The target is the HscB co-chaperone C-terminal oligomerisation domain-containing protein from Bacillales: MINMIVYQEADLRQKVSRCIEYIQEALQNRDYETMAIEISELQYLVRQLQELERKEARRQQLLSIIRDMQRRGIQIDFVKLGEERNA

The starting binder is an antibody Fv, numbered sequentially along each chain: VH: EVQLQESGPGLAKPSQTLSLTCSVTGSLFRYDDWNWIRKFPGNKLEYMGYIGVNGRIYYNPSLKSQISITRDTSKNHYYLQLNSVTTEDTATYYCARIGKGYYLLDVWGTGTTVTVSS VL: DIVLTQSPASLPVSLGQRATISCRASKSLTENGDLNLHWYQQKPGQPPKPLIYLIVLLVSGVPARFSGSGSGTDFTLNIHPVEEEDAATYYCQHSSESLKTFGGGTKLEIK

The two are predicted to dock like this:
Amino acid sequence: MINMIVYQEADLRQKVSRCIEYIQEALQNRDYETMAIEISELQYLVRQLQELERKEARRQQLLSIIRDMQRRGIQIDFVKLGEERNA
Amino acid sequence: EVQLQESGPGLAKPSQTLSLTCSVTGSLFRYDDWNWIRKFPGNKLEYMGYIGVNGRIYYNPSLKSQISITRDTSKNHYYLQLNSVTTEDTATYYCARIGKGYYLLDVWGTGTTVTVSS
Amino acid sequence: DIVLTQSPASLPVSLGQRATISCRASKSLTENGDLNLHWYQQKPGQPPKPLIYLIVLLVSGVPARFSGSGSGTDFTLNIHPVEEEDAATYYCQHSSESLKTFGGGTKLEIK
Repeated sequence: MINMIVYQEADLRQKVSRCIEYIQEALQNRDYETMAIEISELQYLVRQLQELERKEARRQQLLSIIRDMQRRGIQIDFVKLGEERNA
Repeated sequence: EVQLQESGPGLAKPSQTLSLTCSVTGSLFRYDDWNWIRKFPGNKLEYMGYIGVNGRIYYNPSLKSQISITRDTSKNHYYLQLNSVTTEDTATYYCARIGKGYYLLDVWGTGTTVTVSS
Repeated sequence: DIVLTQSPASLPVSLGQRATISCRASKSLTENGDLNLHWYQQKPGQPPKPLIYLIVLLVSGVPARFSGSGSGTDFTLNIHPVEEEDAATYYCQHSSESLKTFGGGTKLEIK
């Protein structure tokens, strides 16, 4: 199963990098309207990265629980756990 | 909708300077980067360089002694000059945008073919 | 300079089958969480268009039968099932450096 969080993070990081470049270039041009727009977009993107970090932390916690149950011989339905994580 | 169109001489002679124009129309983000790429006979692509809105430029090191990329912001035109051409510069020349939010060549012109021949 | 080597150069495939195109980089493109490998499609008489970015992510409007994978220096574009409209040349391209380089291309032909 591919962990899409890695690719989602890379996408968000690229967008953050571009926003930072736009803010720098807009400052050089005294384009304060664009600066304000890109600063607002940057805040949004950072919130998305923080949410993705929380999702990854939750996923790791669930995997640790599943591995511990498997060591104890407890049968786990991975389909049900996957559905709960995505809901 | 952003559209790009290249124009150029079609034919050039060895040792001449090749001059191409990229005309851009449509809705524009001010801080896009404008790139030149060429496709040789045999379908190999070569990245040539870019220009940004603040005049920031980058040139492929293999072309740096020959290439000049400039812009006319009042016309939304972007120019490529390539000095001292040879038959090896025969190619289809494209301009392309790296647009908002990405490092991806997302919009390309239709291309203009230049043949360098005696 | 980062060199991208594509294989095969020519790929005949039957409709409905799987096409697999390889791209190998002379340096790792995935260090430090970077995923700087992209794919373009160029049909005859048309400019290239982006297909996949960041190894895996489909560009808007690209059908789900296209997929990308890979890490380090080895990357793959898959088309399954192949349709007639997929006859084109496919290029990988990296953005890990200011000098962006393309693979040599793979011409997909329908047989």

The site is largely helical. The light chain meets target Tyr7, Ala10 and Asp11, while the heavy chain covers target Gln14 to Asp31 and reaches Thr34 and Glu38. All structures and outcomes here come from computation, not measurement.

## Step 1: two CDR-H3 tyrosines

Problem: What does heavy p.Tyr102Trp/p.Tyr103Leu do to the starting design?

Solution: Predicted binding is much weaker, and no reliable pose emerges. Heavy Tyr102 lies against target Lys15, while heavy Tyr103 hydrogen-bonds to target Gln14, Ser17 and Glu21. Leucine lacks tyrosine's hydroxyl and tryptophan adds bulk, so either could be responsible.

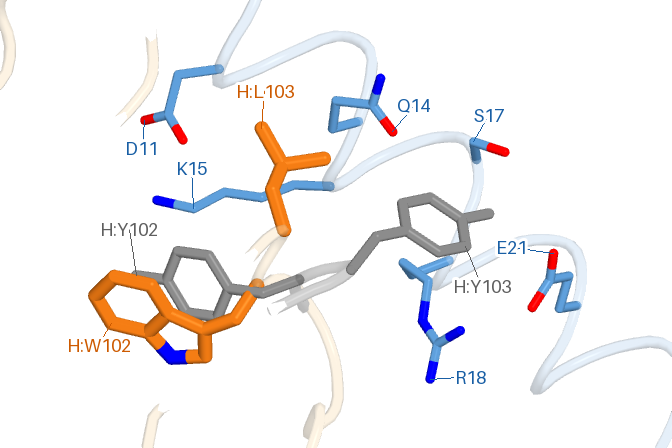
Heavy p.Tyr102Trp/p.Tyr103Leu near target Lys15, Arg18 and Glu21, with old side chains gray, new ones orange and target residues blue. Here and below, any dashes link polar atoms that lie close in one sampled model; the description keeps to bonds found in a majority of the models.

## Step 2: heavy 103

Problem: What about heavy p.Tyr103Ile alone?

Solution: It is predicted to destabilize the complex greatly, leaving the pose uncertain. The starting arrangement seems to rely on tyrosine's packing and side-chain hydrogen bonding, which isoleucine cannot reproduce.

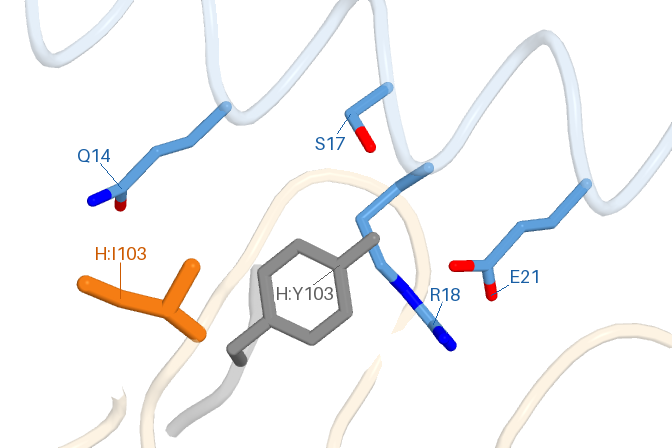
Heavy p.Tyr103Ile beside target Gln14, Ser17, Arg18 and Glu21.

## Step 3: CDR-H3 and CDR-L2

Problem: How does heavy p.Gly99Asp with light p.Ile55Val fare?

Solution: Predicted binding is far weaker, with no dependable pose. Heavy Gly99 bonds to target Arg18 through its backbone, whereas light Ile55 only grazes target Tyr7. A side chain at heavy 99 may crowd the loop, though neither mutation is tested alone.

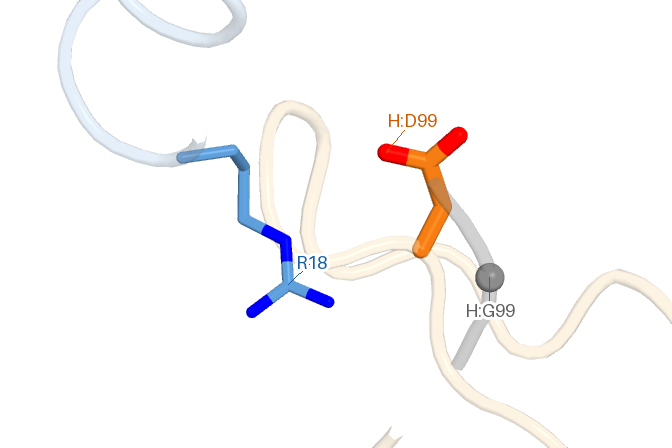
Heavy p.Gly99Asp laid onto the earlier pose, beside target Arg18.

## Step 4: heavy 101

Problem: What follows from heavy p.Gly101Lys?

Solution: Predicted binding is stronger, making this the running best. Glycine's backbone bond to target Tyr22 gives way to a faint contact with target Lys15, and heavy Gly99 and Tyr102 lose their bonds to target Arg18. Meanwhile, light Asn36 bonds to target Gln14 and light Val56 reaches target Met4. The benefit may come from this rearrangement.

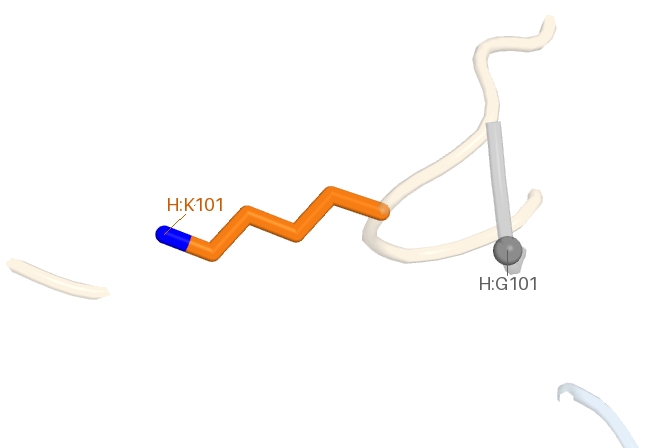
Heavy p.Gly101Lys, with the old binder laid onto the new pose and no target residue close enough to draw.

## Step 5: CDR-H2

Problem: What does heavy p.Gly55Asn/p.Arg56Lys do?

Solution: The pair is predicted to stabilize the complex and is carried forward. Heavy 56 stays positive, moving its salt bridge from target Glu25 to Glu21, which heavy Asn55 accompanies with light contact at target Glu25 and Gln28. Heavy Asp32 gains a bond to target Tyr22 and heavy Val53 meets target Glu21, while heavy Arg30 trades its bridge to target Asp31 for a bond to Asn29. The credit cannot be divided.

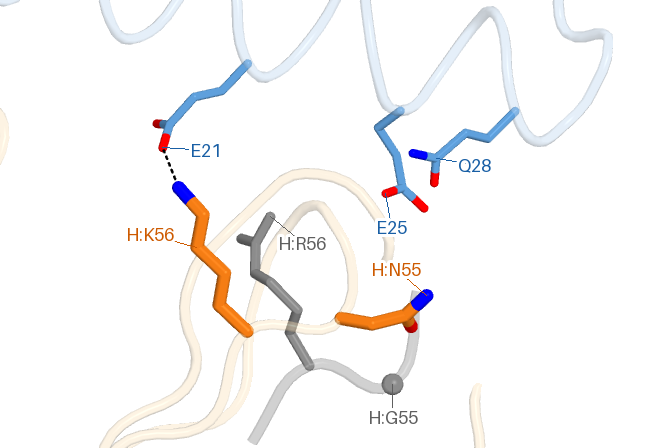
Heavy p.Gly55Asn/p.Arg56Lys near target Glu21, Glu25 and Gln28.

## Step 6: CDR-H3 and CDR-L1

Problem: How does heavy p.Gly99Ala with light p.Leu35Val compare?

Solution: Predicted binding is much weaker. Alanine keeps the backbone bond to target Arg18, which the running best has regained. The shorter light Val35 holds target Tyr7 but loses Val6 and Ala10. The pose shifts and the contacts gained in step 5 disappear, possibly through either mutation.

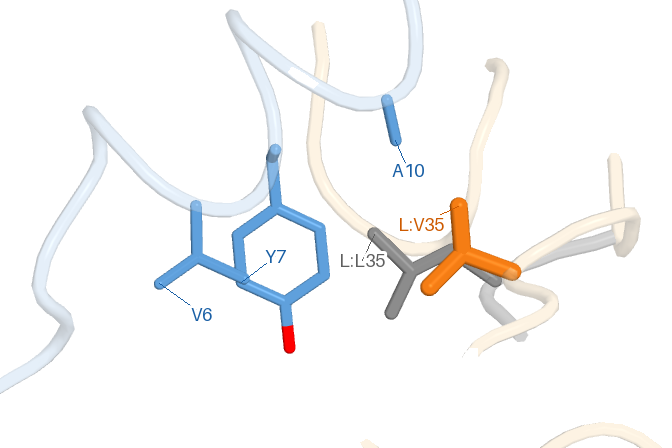
Light p.Leu35Val beside target Val6, Tyr7 and Ala10.

## Step 7: heavy 100 and light 35

Problem: What comes of heavy p.Lys100Val with light p.Leu35Tyr?

Solution: A large destabilization is predicted. Heavy Val100 still touches target Tyr22 but loses lysine's packing on Arg18 and salt bridge to Glu38. Light Tyr35 keeps leucine's contacts, so the missing charge and reach are the likelier cause.

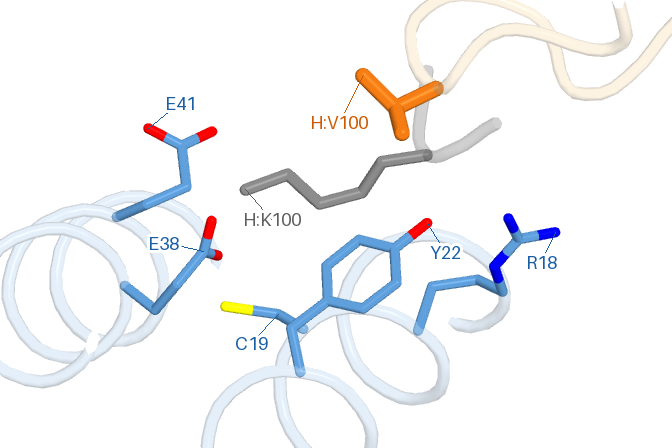
Heavy p.Lys100Val among target Arg18, Tyr22 and Glu38.

## Step 8: heavy 54 and 103

Problem: What is the effect of heavy p.Asn54Asp/p.Tyr103Ala?

Solution: Predicted binding becomes far weaker, and the pose is unresolved. Heavy Asn54 bonds to target Glu21 and Glu25, where aspartate may be repelled. Alanine also removes the ring of heavy Tyr103, which by now only rests on target Arg18.

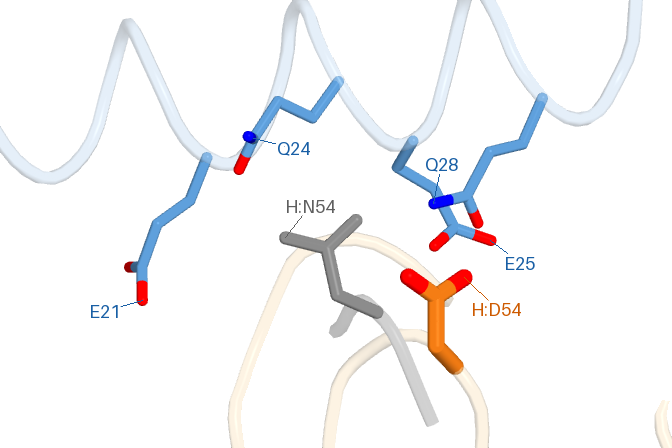
Heavy p.Asn54Asp laid onto the earlier pose, near target Glu21 and Glu25.

## Step 9: heavy 30

Problem: Does heavy p.Arg30Lys matter?

Solution: Predicted binding is about the same, so the running best stands. Lysine forms a salt bridge with target Asp31 in place of arginine's contacts with Glu25 and Asn29. Neighbouring gains and losses appear to cancel.

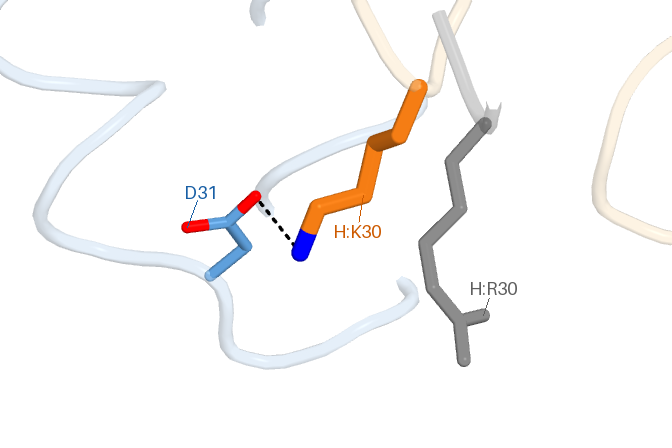
Heavy p.Arg30Lys beside target Asp31, with the old binder laid onto the new pose.

## Step 10: CDR-H2 and CDR-L1

Problem: How does heavy p.Asn54Glu with light p.Asn36Leu fare?

Solution: This is predicted to destabilize the complex severely, and no trustworthy pose remains. An acid again faces target Glu21 and Glu25, and leucine cannot make light Asn36's side-chain bond to target Gln14. Repulsion is plausible but not isolated.

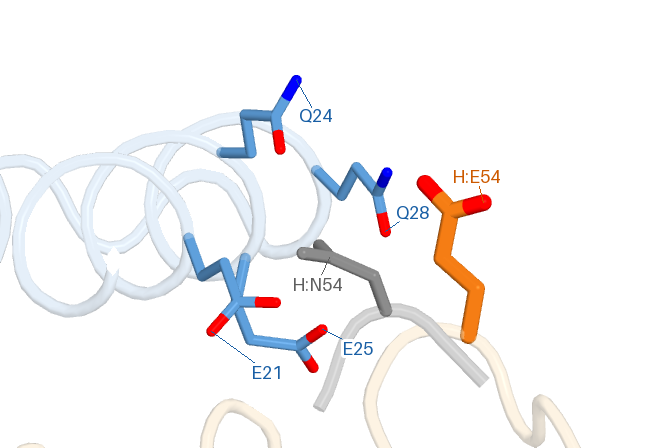
Heavy p.Asn54Glu laid onto the earlier pose, near target Glu21 and Glu25.

## Step 11: heavy 31

Problem: What does heavy p.Tyr31Asp do?

Solution: Predicted binding is much weaker, without a reliable pose. The tyrosine nestles among target Tyr22, Glu25, Ala26 and Thr34 and bonds to target Asp31. Aspartate probably underfills this space and repels the nearby acids.

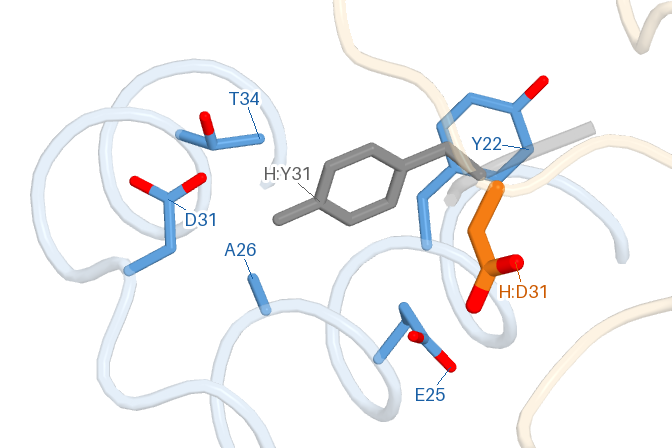
Heavy p.Tyr31Asp laid onto the earlier pose, among target Tyr22, Glu25, Ala26, Asp31 and Thr34.

## Step 12: heavy 103 and light 56

Problem: What follows from heavy p.Tyr103Pro with light p.Val56Leu?

Solution: Stronger predicted binding makes this the running best. Heavy 103 moves from target Arg18 to Gln14, which gains a backbone bond from heavy Lys101 and loses its bond to light Asn36. Light Leu56 retains target Met4 and Tyr7. Proline may brace the rearranged loop, where tyrosine's original bonds are already gone, or leucine may fit more snugly.

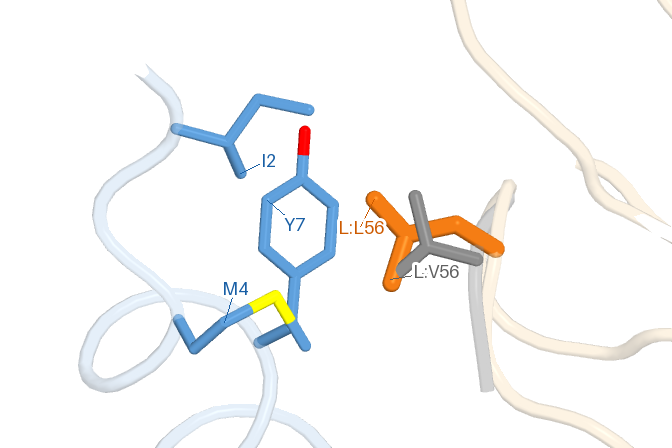
Light p.Val56Leu beside target Ile2, Met4 and Tyr7.

## Step 13: heavy 101 and light 35

Problem: How does heavy p.Lys101Gln with light p.Leu35Phe compare?

Solution: Predicted binding hardly changes, and neither mutation is kept. Glutamine preserves the backbone bonds to target Gln14 and Lys15, suggesting that charge is dispensable here. Phenylalanine adds target Val6 to leucine's contacts with Tyr7 and Ala10.

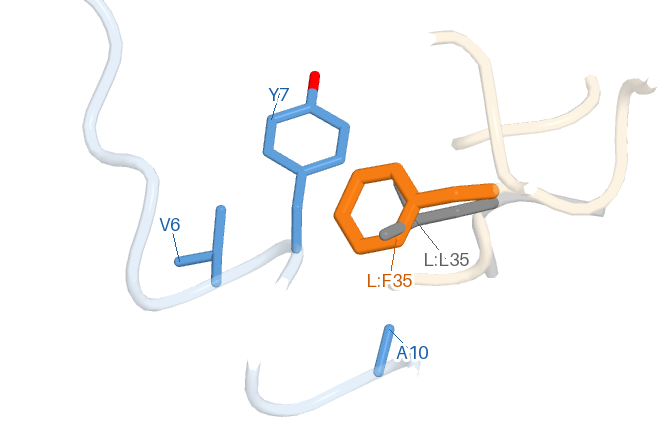
Light p.Leu35Phe beside target Val6, Tyr7 and Ala10.

## Step 14: CDR-H1 and the light framework

Problem: What comes of heavy p.Asp33Ser with light p.Tyr53Gly?

Solution: Predicted binding is far weaker, and the pose becomes uncertain. Serine cannot form heavy Asp33's salt bridge with target Arg18, and glycine lacks the ring and hydroxyl that light Tyr53 offers target Asp11. Either loss could suffice.

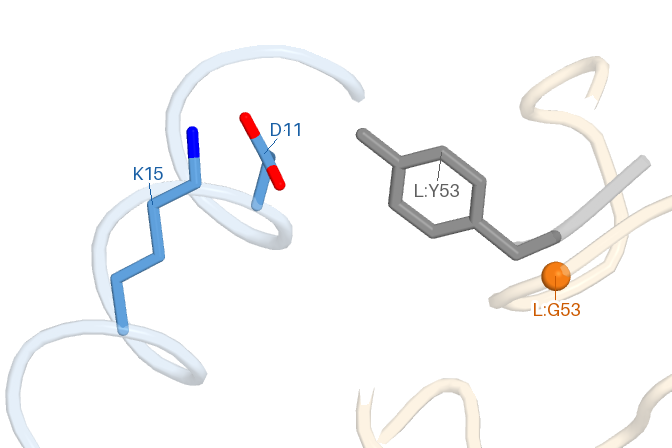
Light p.Tyr53Gly near target Asp11 and Lys15.

## Step 15: CDR-L2

Problem: What does light p.Leu56Asn/p.Leu57Tyr do?

Solution: It is predicted to destabilize the complex greatly. Polar light Asn56 loses target Met4, while light Tyr57 adds a bond to target Tyr7's backbone. Heavy Lys101's backbone bonds and light Tyr53's bond to target Asp11 vanish, suggesting a disturbed fit.

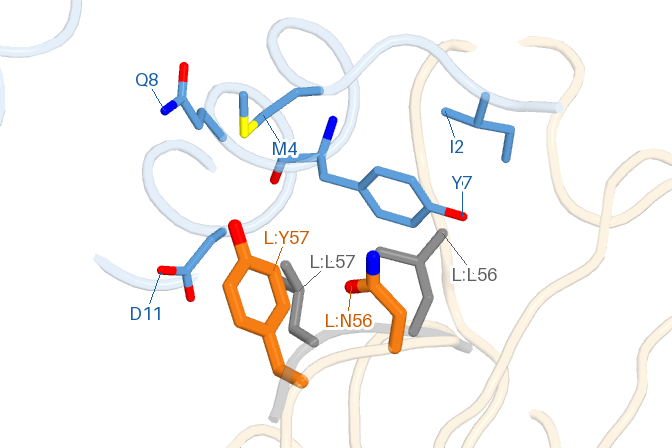
Light p.Leu56Asn/p.Leu57Tyr near target Met4, Tyr7 and Asp11.

## Step 16: heavy 98 and light 35

Problem: What about heavy p.Ile98Glu with light p.Leu35Phe?

Solution: Predicted binding is essentially unchanged, so the running best stays. Heavy 98 still bonds to target Arg18 through its backbone, which may explain the tolerance. Light Phe35 again reaches target Val6 without evident benefit.

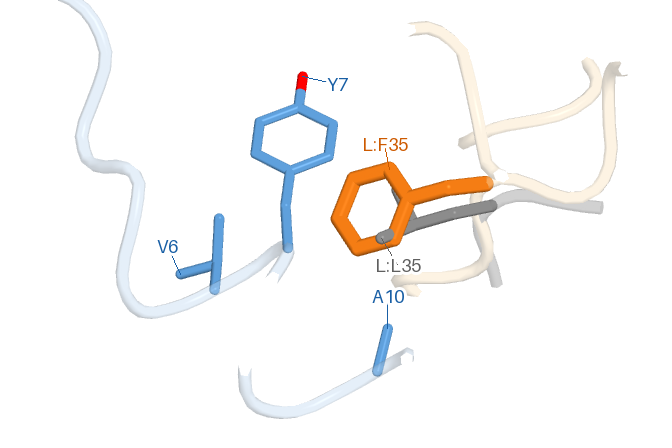
Light p.Leu35Phe near target Val6, Tyr7 and Ala10.

## What the target wants

The overall best comes from step 12, with far stronger predicted binding than the start. It carries heavy p.Gly55Asn/p.Arg56Lys/p.Gly101Lys/p.Tyr103Pro and light p.Val56Leu.

Its sequence is: VH: EVQLQESGPGLAKPSQTLSLTCSVTGSLFRYDDWNWIRKFPGNKLEYMGYIGVNNKIYYNPSLKSQISITRDTSKNHYYLQLNSVTTEDTATYYCARIGKKYPLLDVWGTGTTVTVSS VL: DIVLTQSPASLPVSLGQRATISCRASKSLTENGDLNLHWYQQKPGQPPKPLIYLILLLVSGVPARFSGSGSGTDFTLNIHPVEEEDAATYYCQHSSESLKTFGGGTKLEIK

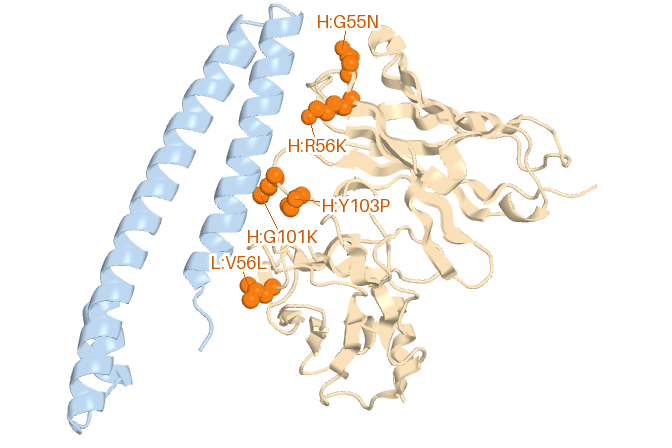
The final complex, with the target pale blue, the binder pale orange and side chains that differ from the start as orange spheres.

The predictions favor an aromatic heavy Tyr31 against target Tyr22 and complementary charges: heavy Asp33 for target Arg18, heavy Lys56 for target Glu21 and heavy Lys100 for target Glu38. Neutral heavy Asn54 suits the acidic patch. In CDR-H3, they favor glycine at 99, lysine or glutamine at 101 and, in the rearranged loop, proline at 103.

On the light chain, they favor leucines at 56 and 57 and leucine or phenylalanine at 35, covering target Met4, Tyr7 and Ala10, with light Tyr53 bonding to target Asp11.

They argue against acids at heavy 31 or 54, removing salt bridges, and shrinking or polarizing the light chain's hydrophobic contacts. Apart from heavy 31, these cautions rest on paired mutations and remain inferences.